# Fitting a minibinder to a Knr4/Smi1-like domain

How does a binder cover greasy side chains when charges and exposed backbone lie among them? Burying nonpolar surface is generally favorable, but a polar group stripped of water needs a new partner. This site on a Knr4/Smi1-like domain-containing protein from Campylobacterales, formed mostly by loops, poses that problem.

Target sequence: MKWILKKTNIGENEFEEIENKLDVNFPSSFKKVVIENNGASPEKMLFDTKNTKERVAEYLLSFSKKDKDNILDVYSYIKNRFNNKLIPIMKDPFGNYICFDFSKKDEQELYFWNHENDSIEYIAKTFSQFLDSLYE

Starting 86-residue minibinder: MVKIIRIKIDLSKMPDPDEYIVEDDNGDEWEVAKLTLKKPGRYIVLLAREDGTRAFLKSDENGKVENYLNDNDPEEPLILEVEIVE

A model of the two together, with the target as the first chain:
Amino acid sequence: MKWILKKTNIGENEFEEIENKLDVNFPSSFKKVVIENNGASPEKMLFDTKNTKERVAEYLLSFSKKDKDNILDVYSYIKNRFNNKLIPIMKDPFGNYICFDFSKKDEQELYFWNHENDSIEYIAKTFSQFLDSLYE
Amino acid sequence: MVKIIRIKIDLSKMPDPDEYIVEDDNGDEWEVAKLTLKKPGRYIVLLAREDGTRAFLKSDENGKVENYLNDNDPEEPLILEVEIVE
Repeated sequence: MKWILKKTNIGENEFEEIENKLDVNFPSSFKKVVIENNGASPEKMLFDTKNTKERVAEYLLSFSKKDKDNILDVYSYIKNRFNNKLIPIMKDPFGNYICFDFSKKDEQELYFWNHENDSIEYIAKTFSQFLDSLYE
Repeated sequence: MVKIIRIKIDLSKMPDPDEYIVEDDNGDEWEVAKLTLKKPGRYIVLLAREDGTRAFLKSDENGKVENYLNDNDPEEPLILEVEIVE
């Protein structure tokens, strides 16, 4: 996967500090992508969910507090909108988020959260499968 | 208040889309970071600024871009009106 418009560079220490603050352990495939491409947009941005075609994965939320759309700030704004442990990791153009669900042990499935009505819709079982589904 | 910024993208003047810079009606510059033609008259555009601000837009068949709200700053929501011409 090619990534464009990378933001602030981060390392493993910064990534792990975010994991500690959120009290989660992200999948290693996601960690590798973020360290290499923090805050970047995937070159293929479109994906489908069961009910909606051409949803957009616009960019990764940054793991650096220097950036406006960083993961800590975004999570602090939205965490009270849902009951599950959803951690937003990517944004779409319309104020919605692609999230990991950490509510289940050893499964970090991806869900789409719609800010207008708080609906939650399944995307994929793993982050790698999600990236493989992206198209132009 | 919603801020509306207008940009005109002229496809005839984009010999290298990876390096194409456009100017909005306030004189601010945007990089055309991605432009994809899906079908005649239908395209997808990703615009970017140096400060990390992004705009993602899809056109209809007539080249009219649907407005979208960039709410990275909730006190200054932004709508981009982009006209794409050939």

All structures and shifts in binding here come from computation, with none measured in the laboratory.

At the start, binder A33, L46 and A48 gather around target L5, while binder F56 and Y68 meet the patch around target P93. Binder R54 supplies hydrogen bonds, and binder K38, R42 and K58 form salt bridges with target E54.

## P17G

Problem: Binder P17 sits in a loop, with no lasting target contact. What does glycine do here?

Solution: Predicted affinity is about the same, so the starting design stays. Glycine permits more backbone motion, but it finds no steady partner either.

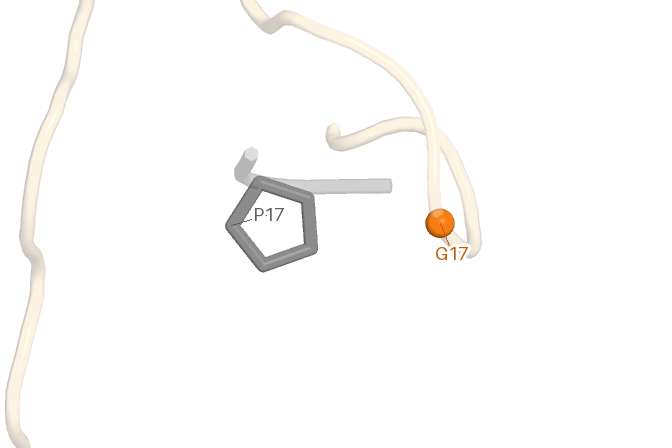
P17G, with the old side chain gray and the new residue orange; target residues, blue in other close-ups, are too distant to draw. The close-ups each come from a single predicted structure, whose polar contacts are dashed; the text goes by what most predictions agree on, which may be fewer bonds.

## K34H+R54Y

Problem: Binder K34, on strand 3, grazes target I4 and E43. R54, on strand 5, hydrogen-bonds to target S41 and the backbone of L5 and G39, and rests against L5 and Y59, near the positive K7. How do histidine and tyrosine compare?

Solution: Predicted affinity is much lower, and no reliable pose emerges. Tyrosine probably cannot reproduce arginine's fan of hydrogen bonds, though neither swap is tested alone.

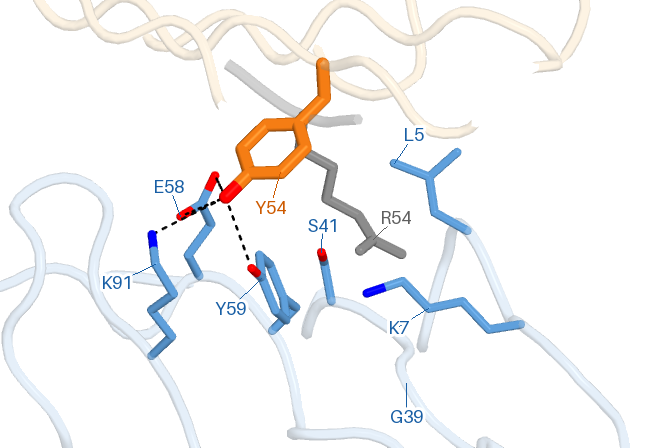
R54Y near target L5, K7, G39, S41 and Y59.

## R42N+L46W

Problem: Binder loop residue R42 pairs with target E54, and binder L46, on strand 4, lies against target L5. What follows from asparagine and tryptophan?

Solution: The variant has far lower predicted affinity and cannot be placed with confidence. Removing a charge, crowding the interface with a large ring, or both could be responsible.

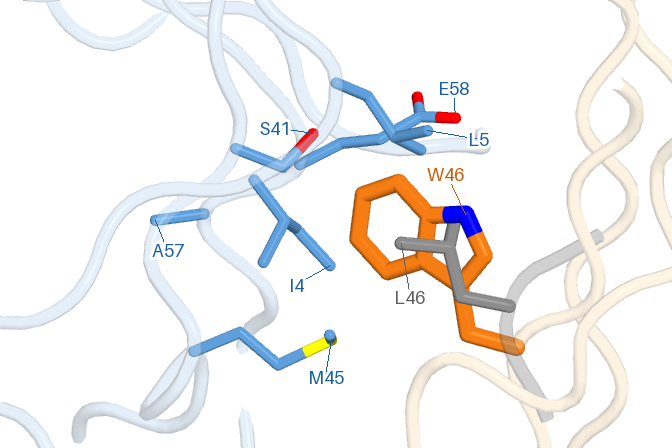
Binder L46W among target I4, L5, S41, M45 and E58.

## E31M+L46M

Problem: Binder E31, on strand 3, brushes target L5, which binder L46 contacts more fully. What if both become methionine?

Solution: Predicted affinity hardly moves, and neither swap is kept. M31 still skims target L5, while M46 makes light contact with target L5, S41, M45 and E58. A flexible chain near leucine's size seems tolerable at 46.

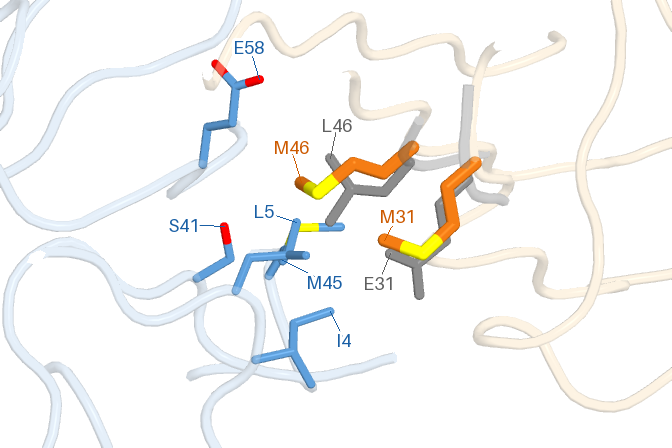
E31M+L46M with target I4, L5, S41, M45 and E58.

## E31D+A55V

Problem: Binder E31 just reaches target L5, and A55, on strand 5, has no steady target partner. What comes of shortening the first and enlarging the second?

Solution: Lower predicted affinity results, with an uncertain pose. The sparse contacts at these positions do not explain it.

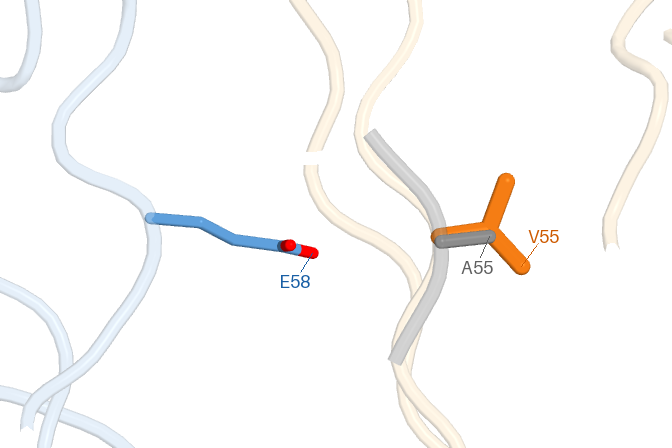
A55V near target E58.

## F56I

Problem: The ring of binder F56, on strand 5, covers target M45, V56 and P93. How does isoleucine fare?

Solution: Predicted affinity is lower, and the binder's placement is unclear. A smaller, branched side chain may cover this patch less well in the starting context.

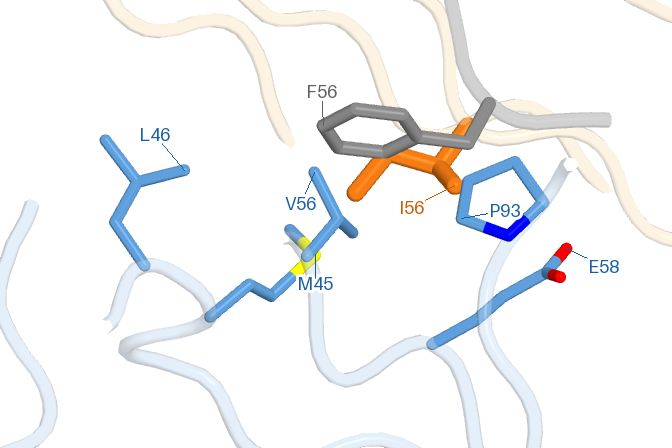
F56I facing target M45, V56, E58 and P93.

## R54W

Problem: Binder R54 hydrogen-bonds to target L5, G39 and S41 and leans on Y59. What happens with tryptophan as the only swap?

Solution: Predicted affinity is far lower, with no dependable pose. This isolates position 54, suggesting that arginine's reach and hydrogen-bond donors outweigh any repulsion from target K7.

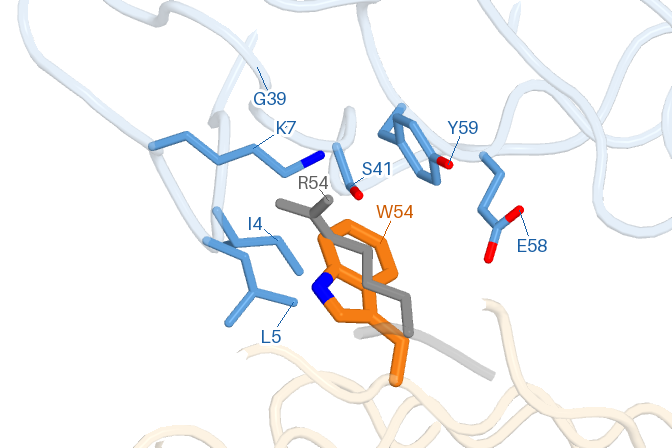
R54W beside target L5, K7, G39, S41 and Y59.

## P17G+F56I

Problem: Binder P17 lacks a steady target contact, while F56 covers target M45, V56 and P93. What do these two familiar swaps do together?

Solution: Predicted affinity is much higher, making this the best design so far. The binder shifts: G17's backbone hydrogen-bonds to target K2, and I56 lies against target E58 and P93. Binder E19 now touches target L5 and hydrogen-bonds to its backbone, and binder L35 meets target I4. Binder A33 and I44 leave target L5 and L46 respectively, and binder K38 loses its original hydrogen bond to target E136.

Neither swap helps alone. Perhaps the freer loop and smaller side chain together permit a new seating.

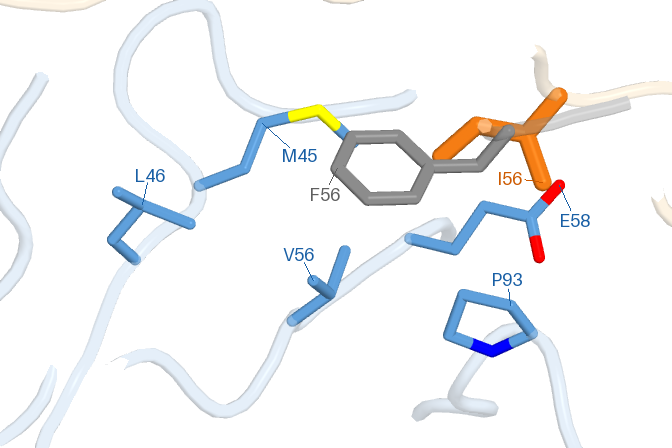
F56I, within P17G+F56I, near target M45, V56, E58 and P93.

## E86Q

Problem: In the design now carrying P17G+F56I, terminal E86 has no stable target contact. Does neutralizing its side chain matter?

Solution: The swap leaves predicted affinity much lower. Q86 has no steady partner either; binder R54 gains contact with target K7, and binder K58 loses target V56. These distant changes offer no clear explanation.

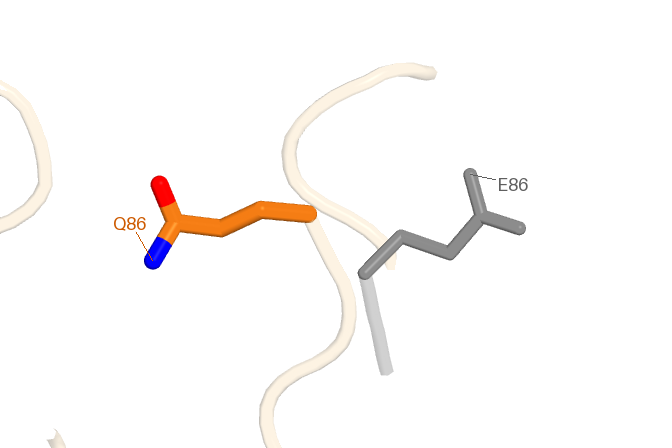
E86Q, with no target residue close enough to draw.

## E31I+Y43K

Problem: Binder E31 grazes target L5, and Y43, on strand 4, makes no lasting target contact. What do isoleucine and lysine bring?

Solution: Predicted affinity is essentially unchanged, and the variant is set aside. Binder I31 and A48 settle against target L5 as binder L46 leaves it, so the changes may cancel. K43 finds no steady partner.

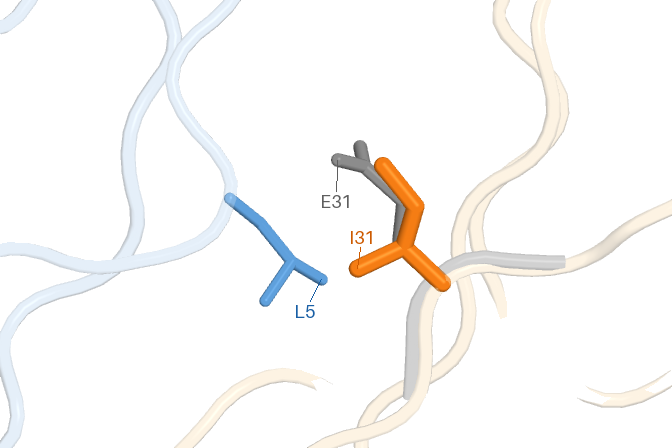
E31I beside target L5.

## N72D

Problem: Binder loop residue N72 has no persistent target contact. What if its amide becomes a carboxylate?

Solution: Far lower predicted affinity follows, and the pose is unresolved. The added charge might disturb the loop, but the contacts give no reason.

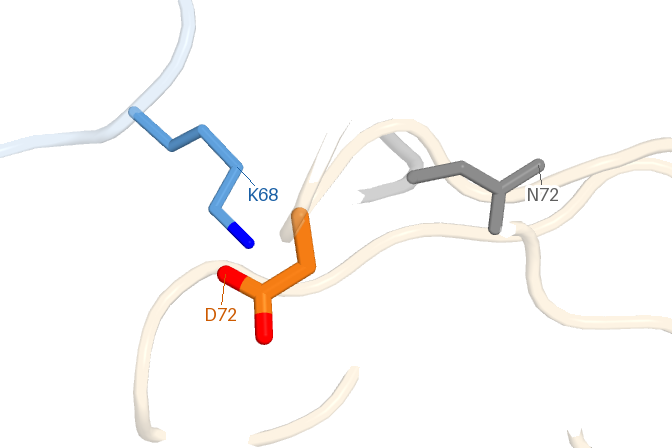
N72D overlaid on the earlier pose, near target K68.

## D16T

Problem: Binder D16, next to G17 in the loop, holds no steady target contact. How does threonine compare?

Solution: Predicted affinity is much lower, without a trustworthy pose. No direct contact accounts for this; threonine might reshape the loop that presents G17 and E19.

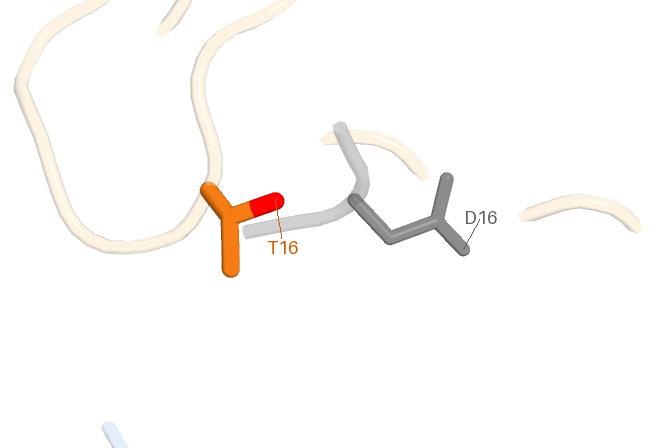
D16T overlaid on the earlier pose, with no target residue in drawing range.

## K58I

Problem: Binder K58, on strand 5, forms a salt bridge with target E54 and touches target V56. What does an uncharged isoleucine do?

Solution: Predicted affinity is higher, and K58I joins P17G+F56I in the best design so far. I58 rests on target P93. Nonpolar burial plausibly repays the lost salt bridge, especially since binder R42 still pairs with target E54.

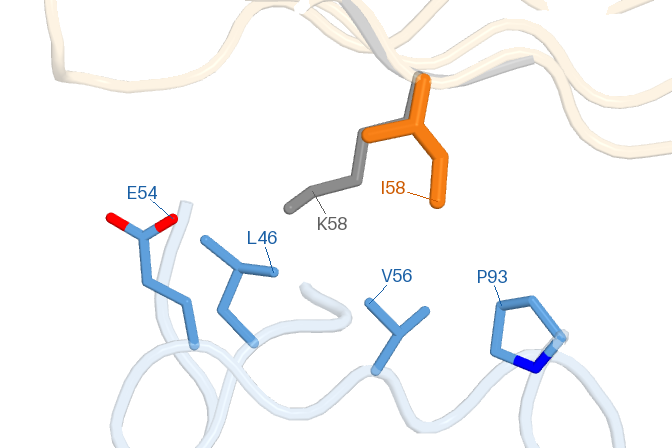
K58I with target L46, E54, V56 and P93.

## T53I+I56F

Problem: On binder strand 5, T53 brushes target K68, and I56 contacts target E58 and P93. What if 53 becomes isoleucine and 56 regains its ring?

Solution: Predicted affinity stays about level, so neither swap is carried forward. I53 lies against target K68, and F56 spans target M45, V56, E58 and P93. However, binder L35 loses target M45 and binder I58 loses target P93, possibly offsetting those gains.

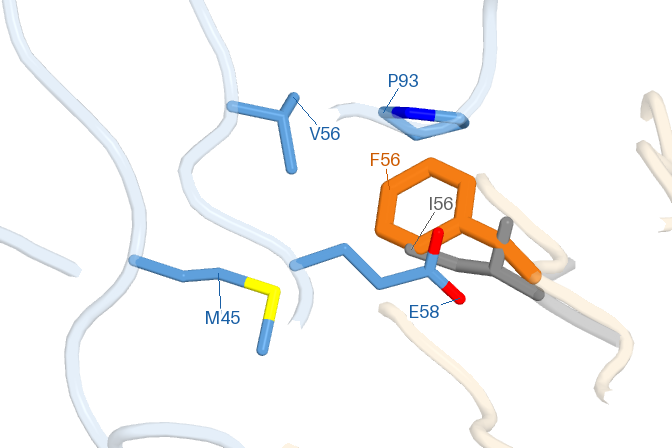
I56F near target M45, V56, E58 and P93.

## L37I+K38R

Problem: In a binder loop, L37 touches target L46 and E136, while K38 bonds backbone to backbone with target E136. How do two conservative swaps fare?

Solution: The pair gives lower predicted affinity. R38 keeps the hydrogen bond and adds contact with target E136, while I37 retains E136 but loses target L46. That loss may be the cost, though the swaps are not separated.

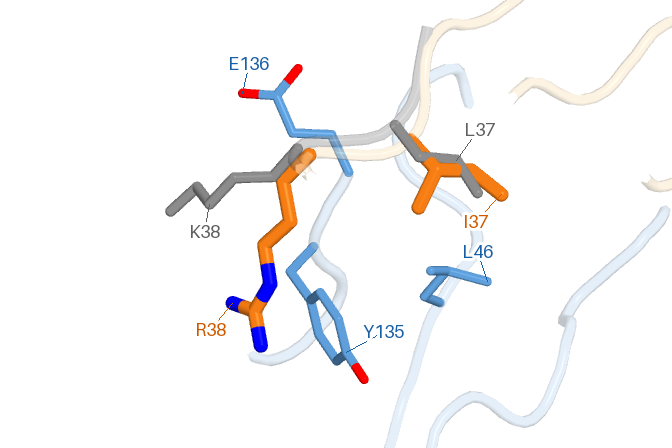
L37I+K38R beside target L46, Y135 and E136.

## L35W

Problem: Binder L35, on strand 3, nestles against target I4, E43 and M45. What does a larger hydrophobe do?

Solution: With tryptophan, predicted affinity is lower. W35 keeps target I4 and E43 but loses M45, suggesting that the flat ring fits this spot less well than leucine.

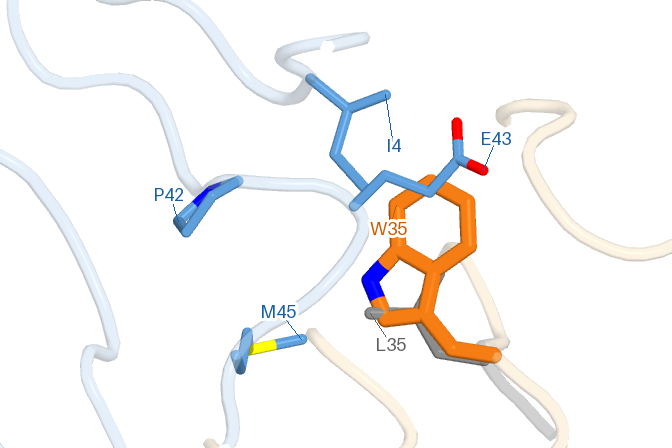
L35W among target I4, P42, E43 and M45.

## P17G+F56I+K58I

The best design overall carries these three swaps and has much higher predicted affinity than the start, with a confidently modelled interface.

Final sequence: MVKIIRIKIDLSKMPDGDEYIVEDDNGDEWEVAKLTLKKPGRYIVLLAREDGTRAILISDENGKVENYLNDNDPEEPLILEVEIVE

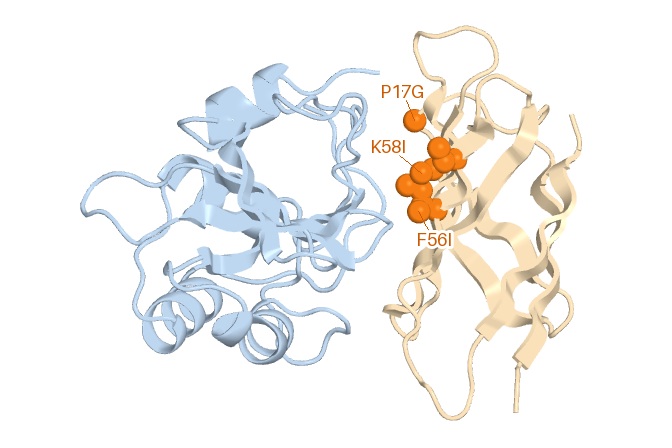
The final complex, with the target pale blue, the binder pale orange and P17G+F56I+K58I as orange spheres.

So what does this target want? The predictions favor arginine at binder 54, hydrogen-bonding to target L5, G39 and S41. They favor medium-sized hydrophobes at binder 35, 37, 44 and 46, covering target I4, L5, M45 and L46, and binder I56, I58 and Y68 around target P93. Isoleucine at 56 helps in partnership with glycine at 17, although phenylalanine does about as well later, alongside T53I.

Polar partners complete the modelled interface: binder G17, E19 and K38 hydrogen-bond to target K2, L5 and E136 respectively, binder K39 and R42 pair with target E54, and binder N70 bonds to target Y59 and D69.

The predictions argue against aromatic replacements at binder 54, tryptophan at 35 and, less certainly, tryptophan at 46. They also disfavor D16T, N72D and E86Q, so a residue with no steady target contact is not necessarily free to change.